# Designing a minibinder against the YcgL domain protein GP5015_1015

The target is GP5015_1015, a YcgL domain-containing protein from unclassified Gammaproteobacteria. Its binding site spans helices, strands and loops, with a hydrophobic patch bordered by lysines and exposed backbone groups.

Target sequence, which may be one domain of the protein: MQCFVYKSSKKQDMYIYLVEKDQFDCIPEVLREKFGTPIFALEFEFTEGRTLAKEDPATVRQNLETQGFHLQMPDDLDVAGPIDSKYH

Starting minibinder, 89 residues: SEERRRELRERAERAAREAEEAFRRGDIKRFQELLAQYALALAGYLSPREVREEQRRLIRRNPRYRPYEGLFAAAAEFGMLEQLERERQ

This is the structural model for those sequences.
Amino acid sequence: MQCFVYKSSKKQDMYIYLVEKDQFDCIPEVLREKFGTPIFALEFEFTEGRTLAKEDPATVRQNLETQGFHLQMPDDLDVAGPIDSKYH
Amino acid sequence: SEERRRELRERAERAAREAEEAFRRGDIKRFQELLAQYALALAGYLSPREVREEQRRLIRRNPRYRPYEGLFAAAAEFGMLEQLERERQ
């Protein structure tokens, strides 16, 4: 599938992935407000074997398929450790 | 403060109730909005561990919500990031 990546104008190193260019209506309004004006960064083909540097490809694919977007959190937070978003 | 925590808990409880009603009537867009508000409110007064426990309880009680776990996680992570940023000013 094609992925379109946007950088947050308000939050450093935060990104949103979409399956359809410029289609932000799938994102709840409260999250869109916090993300700010999206800045288009790049597009790529998300093939089944593709790896991602920071994210679990299976999780990203599932989010894109079920809700139409994936939110990538900043990785340079120097606080009480990484935020655990996994459902275990 | 204790007042802020109580207000956030009440907001979370209301959002959860309204989300359930929206889901029951088939208003999925409204449900997604309220679910995000619920997760954000929880992250404002609960620890990350407690938020994960609430998510697990929510899905256990509402198996039909499982496709929206990614949305919940996104909203919760946003809320946790904001709390960390607030503390680091």

All structures and outcomes here come from a structural model, so they are plausible predictions that no experiment has checked.

The binder lays helix 2 along the target stretch from Asp25 to Lys34, while helix 4 covers target Leu31, Phe69, Leu71 and Met73 and reaches Lys11 and Lys34. Each variant is made from, and compared with, the current lead, meaning the best design so far. Mutations are always in the binder.

## Helix 4 and the target's Met73 loop

The first mutation is Ala73 to Val, at a helix 4 position with no lasting target contact. It is predicted to be helpful, and this variant becomes the current lead. Valine makes no lasting contact either, so the interface does not explain the gain, though better packing within the binder is one possibility.

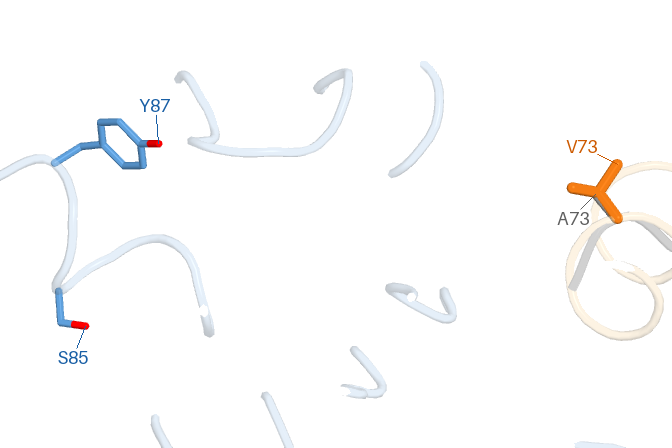
Ala73 to Val near target Ser85 and Tyr87, with the old side chain in gray, the new one in orange and target residues in blue. Throughout, dashed lines are the polar contacts of just the one model drawn; a bond that most other predictions lack is treated as absent in the text.

Glu77 to Tyr replaces a side chain that rests against target Met73 and Leu77. The prediction is that this is harmful, so glutamate stays. Tyrosine reaches target Met14, Met73, Pro74 and Ala80, but binder Leu81 loses its hold on Met73 and Pro74. The ring may be displacing a neighbor that uses this surface better.

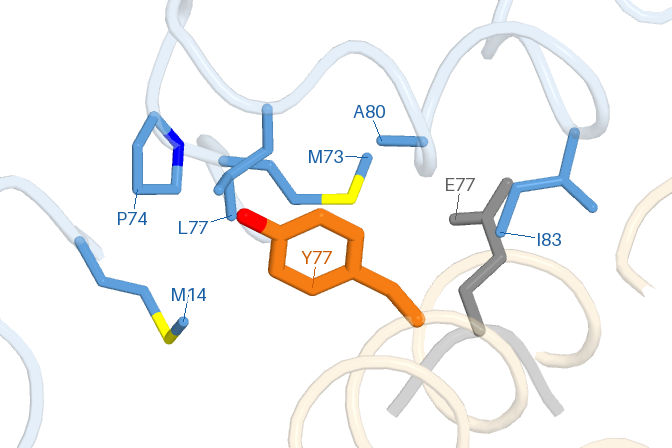
Glu77 to Tyr, with target Met14, Met73, Pro74, Leu77 and Ala80.

## Helix 2 against the target backbone

Binder Glu33 lies against target Pro28 and Glu29 and hydrogen bonds to the backbone of Glu29 and Val30. Changing Glu33 to Gln is predicted to be harmless but brings no gain, and it is not carried forward. Glutamine keeps the hydrogen bonds and shifts its packing to target Val30. Removing a negative charge beside target Glu29 might look attractive, but the backbone bonds, which either side chain can make, probably matter more.

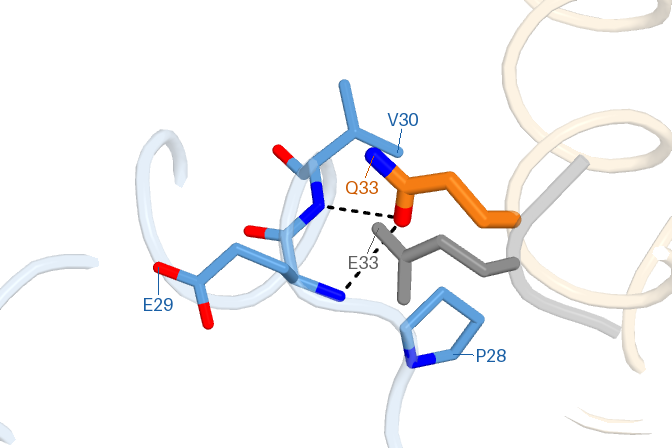
Glu33 to Gln beside target Pro28, Glu29 and Val30.

## Helix 4 near target Lys11

Leu81 to Glu puts a charge where the binder touches target Met73 and Pro74. This is predicted to be very harmful. The glutamate forms a salt bridge with target Lys11 and touches Leu77, but leaves Met73 and Pro74, while binder Phe78 loses contact with Lys11. An exposed ion pair is probably poor compensation for uncovering a nonpolar surface.

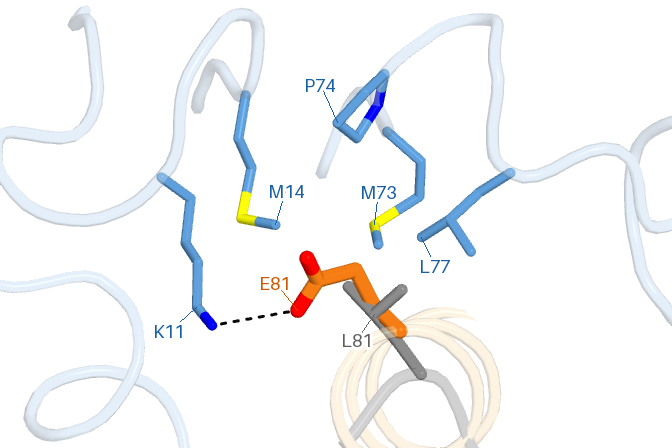
Leu81 to Glu among target Lys11, Met14, Met73, Pro74 and Leu77.

A turn further along, Glu85 to Phe replaces a residue that forms a salt bridge with target Lys11. The predicted effect is strongly harmful. Phenylalanine finds no stable partner, and binder Phe78 again loses Lys11. The likely cost is a lost charge pair that also helps position the lysine, with a greasy ring left in its place.

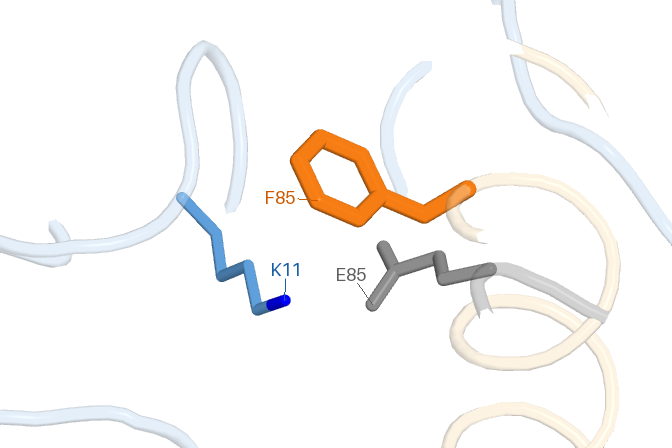
Glu85 to Phe, shown with target Lys11.

## Around target Leu31 and Lys34

On helix 2, Leu40 sits against target Val30, Leu31 and Lys34. Mutating Leu40 to Tyr is predicted to be harmful. Tyrosine keeps Val30 and Lys34 but loses Leu31, and binder Glu82 loses its packing and salt bridge with Lys34. The larger ring may disturb that lysine, and a new contact between binder Pro48 and target Pro82 apparently does not make up for it.

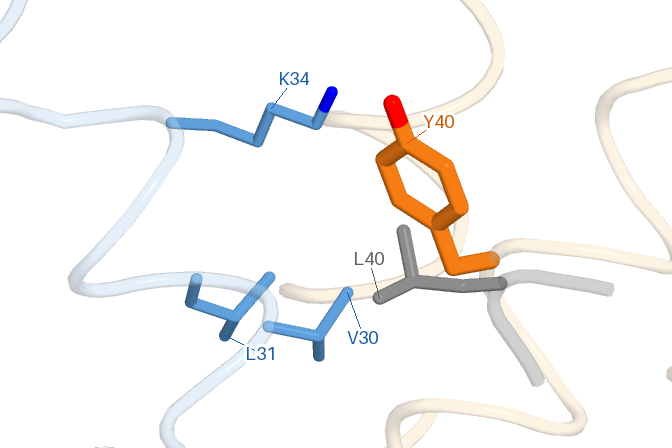
Leu40 to Tyr beside target Val30, Leu31 and Lys34.

Ala74 to Trp enlarges a helix 4 residue that touches only target Leu71. It comes out as very harmful in the prediction. Tryptophan contacts target Leu31 as well as Leu71, but binder Phe78 comes away from target Phe35 and Leu71. This suggests that the broad, rigid indole crowds the hydrophobic center and changes how the helix sits.

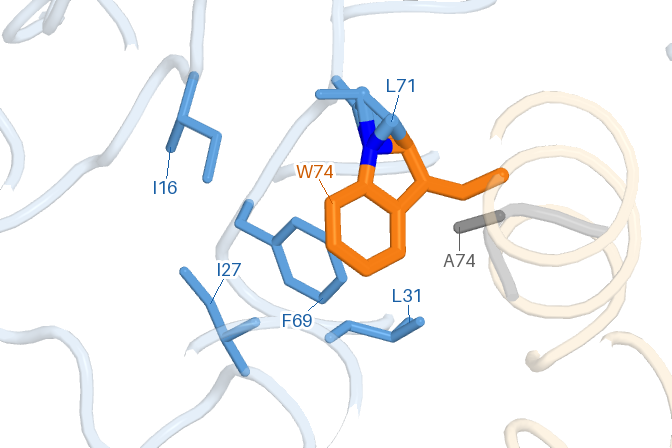
Ala74 to Trp among target Ile16, Ile27, Leu31, Phe69 and Leu71.

Leu40 to Gly removes the side chain that covers target Val30, Leu31 and Lys34. A harmful effect is predicted. Glycine makes no persistent target contact, and its flexibility may also weaken helix 2. Taken with the tyrosine variant, this points to a medium-sized aliphatic residue as the better fit.

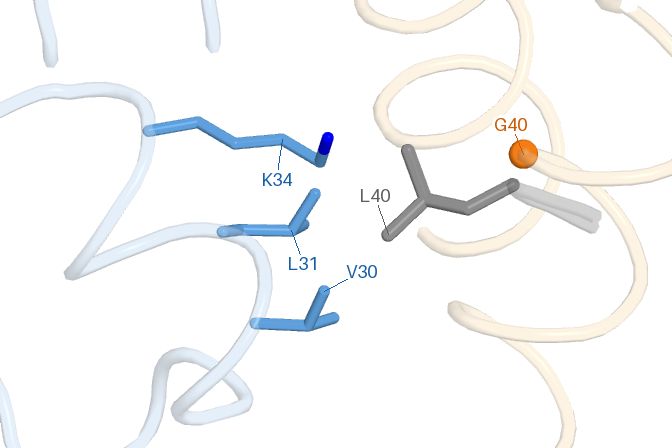
Leu40 to Gly, with target Val30, Leu31 and Lys34.

Binder Phe78 occupies the middle of the site, touching target Lys11, Met14, Leu31, Lys34, Phe35 and Leu71. Phe78 to Asp is predicted to be severely harmful. The model cannot place this variant on the target reliably, so there are no new contacts to interpret. Despite the nearby lysines, the surroundings are largely nonpolar, and stripping water from a short carboxylate to bury it there is probably costly.

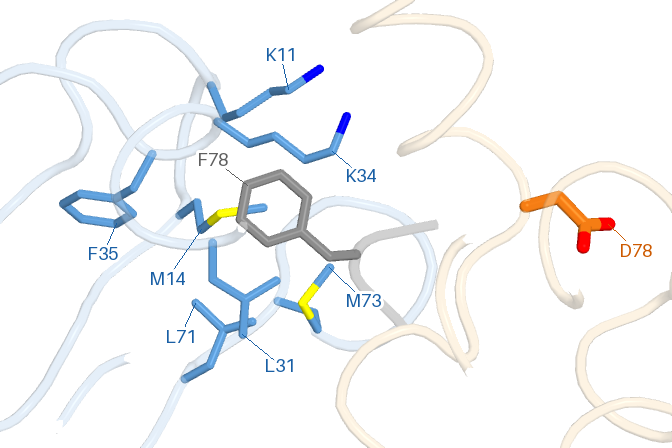
Phe78 to Asp, laid onto the earlier design's pose, with target Lys11, Met14, Leu31, Lys34, Phe35 and Leu71.

Glu82 to Asp shortens a side chain that both leans on target Lys34 and forms a salt bridge with it. The mutation is predicted to be harmful. Aspartate pairs with target Lys11 and Lys34 but no longer packs against Lys34. Nearby contacts shift too, with binder Phe78 losing Lys11 and binder Leu81 trading target Pro74 for Lys11. Glutamate's extra methylene seems to support packing that an added salt bridge cannot replace.

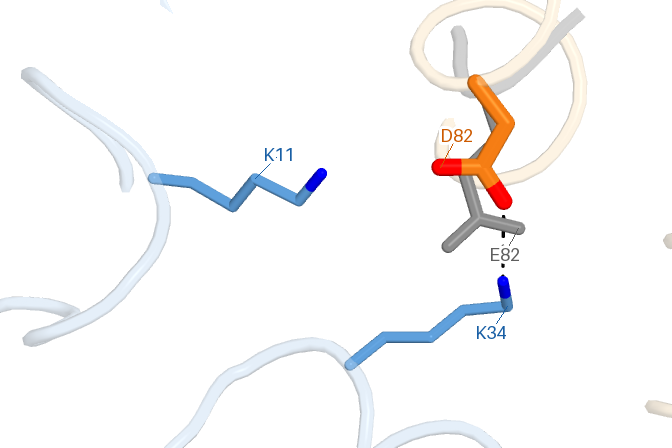
Glu82 to Asp with target Lys11 and Lys34.

## The rim near target Pro28 and Thr66

Gln32 to Asn shortens a helix 2 residue that only grazes target Pro28. In the prediction, this is harmful. Asparagine grazes Pro28 in the same way, so the contacts give no explanation, although its lower helix propensity could contribute.

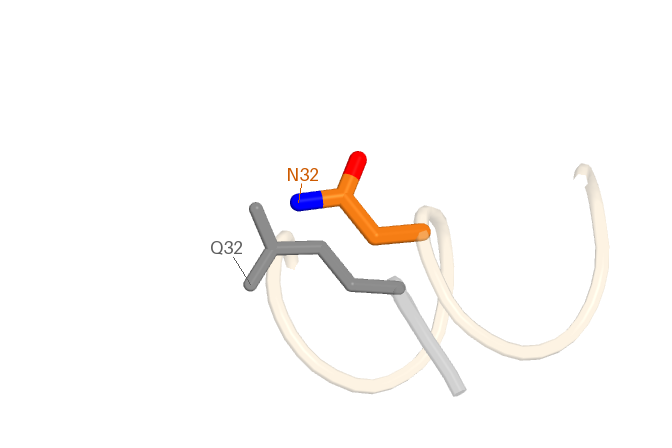
Gln32 to Asn, with no target residue close enough to draw.

Gln32 to Leu places a nonpolar side chain at that same glancing contact with target Pro28. It too is predicted to be harmful. Leucine still hardly reaches Pro28, while farther away binder Leu81 swaps target Pro74 for Lys11. The cause is unclear, but this edge position may suit a residue that is both polar and comfortable in a helix.

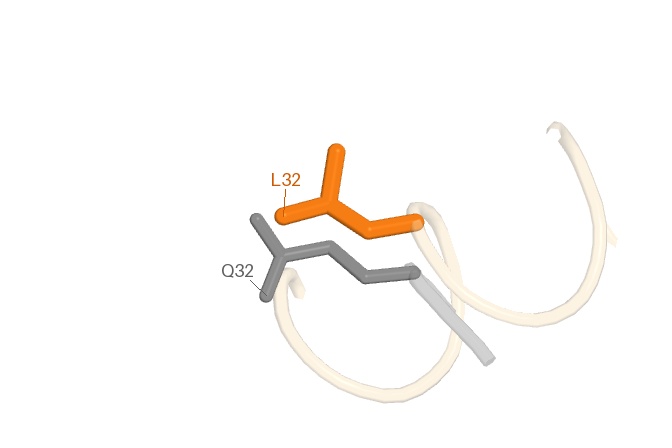
Gln32 to Leu, with no target residue within drawing distance.

In the binder loop before helix 4, Pro67 just brushes target Thr66. Pro67 to Ile is predicted to be harmless, leaving the design about level with the current lead. Isoleucine also only brushes Thr66, which suggests that the side chain here contributes little. Proline stays, and Val73 remains the only mutation carried forward so far.

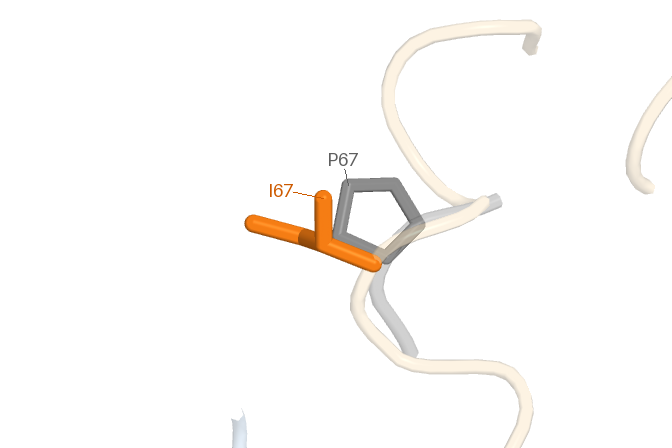
Pro67 to Ile, with no target residue near enough to show.

## Helix 4 across the target's strands

Phe78 to Leu changes the central residue that contacts target Lys11, Met14, Leu31, Lys34, Phe35 and Leu71. This is predicted to be helpful, and Leu78 joins Val73 in the current lead. Leucine keeps only Met14 and Lys34, while binder Glu82 gains packing against target Lys11. The contacts alone do not explain the gain. Perhaps a smaller side chain seats more easily while preserving the nonpolar character that aspartate lacks.

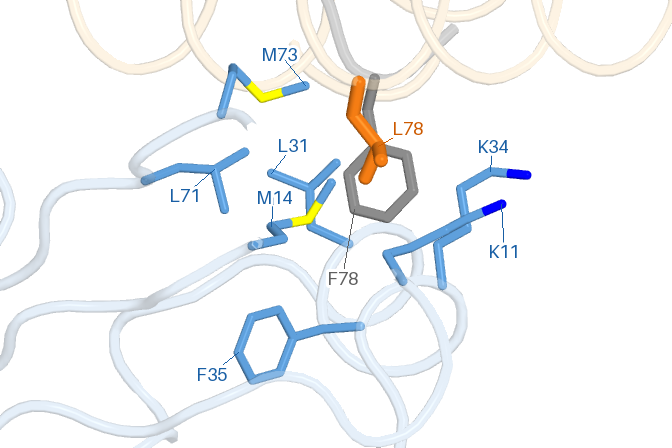
Phe78 to Leu among target Lys11, Met14, Leu31, Lys34, Phe35 and Leu71.

Ala74 to Met lengthens the small side chain that touches target Leu71. The predicted effect is helpful, and the variant becomes the current lead. Methionine extends across target Asn63, Gln67, Phe69, His70 and Leu71. Binder Leu78 gains contact with target Leu71, and the backbone hydrogen bond to target Gln67 passes from binder Leu71 to binder Pro67. A slender, flexible chain can probably follow this surface where tryptophan cannot. However, tryptophan is tested beside Phe78 and methionine beside Leu78, so the neighbor may matter too.

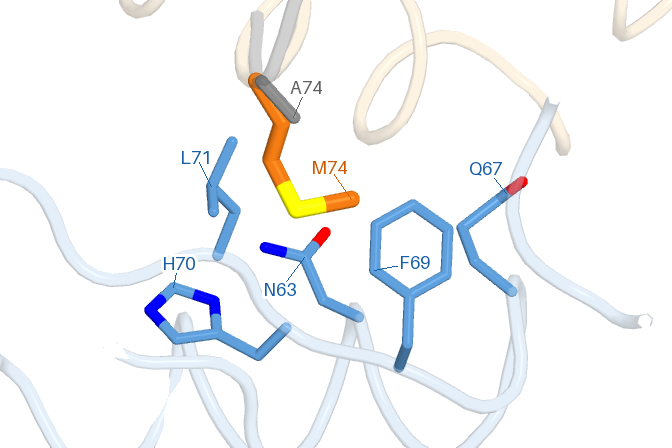
Ala74 to Met with target Asn63, Gln67, Phe69, His70 and Leu71.

The binder's own Leu71 nestles against target Pro28, Gln67 and Phe69. Changing Leu71 to Phe is predicted to be very harmful, so leucine is kept. Phenylalanine retains those partners and makes a backbone hydrogen bond to Gln67, but binder Pro67 loses its own bond there. Binder Ala36 also loses target Leu31, and binder Met74 loses target Asn63. Losses on both helices suggest that the ring acts as a wedge.

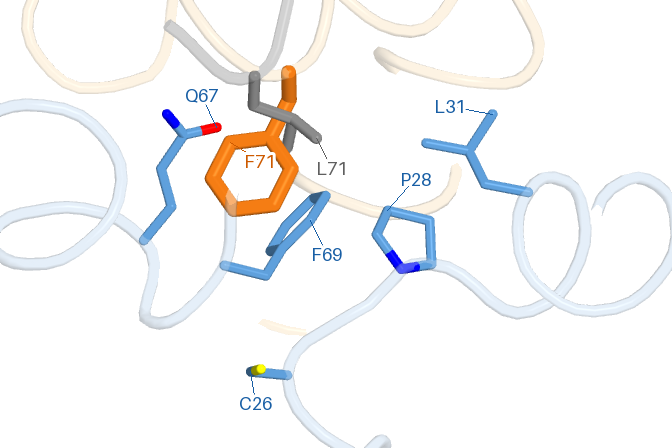
Leu71 to Phe among target Cys26, Pro28, Leu31, Gln67 and Phe69.

## The whole interface

The best design combines Ala73 to Val, Ala74 to Met and Phe78 to Leu. It is predicted to be far better than the start, with a confidently modelled interface.

Final sequence: SEERRRELRERAERAAREAEEAFRRGDIKRFQELLAQYALALAGYLSPREVREEQRRLIRRNPRYRPYEGLFVMAAELGMLEQLERERQ

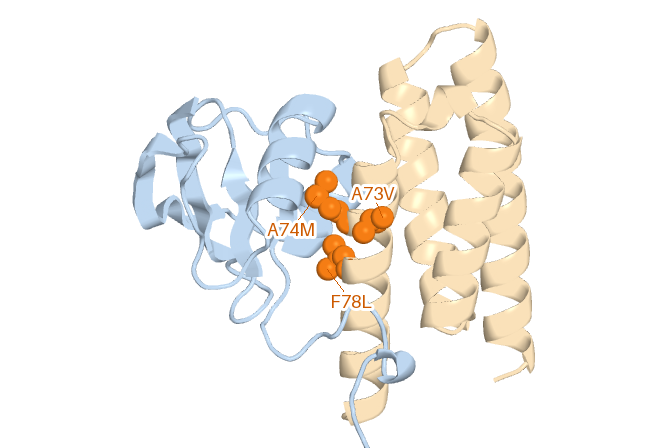
The final complex, with the target in pale blue, the binder in pale orange and side chains that differ from the start as orange spheres.

The predictions favor a nonpolar center built from medium-sized side chains. That means leucine at binder positions 40, 71, 78 and 81, and a flexible methionine at 74 reaching along target Phe69 to Leu71. Valine is favored over alanine at binder position 73, although it has no lasting target contact.

Around that center, they favor glutamates at binder positions 82 and 85 to pair with the target's lysines, and either glutamate or glutamine at 33 to bond with the backbone of target Glu29 and Val30. Binder position 32 does best as glutamine among the residues tried, while 67 accepts proline or isoleucine.

They argue against acids at binder positions 78 and 81, against cutting back the side chains at 40 and 82, and against the aromatic residues tried at 40, 71, 74, 77 and 85. On this target, a new contact often costs a neighbor its own, so the favored side chains are those that fill their space without crowding the rest of the interface.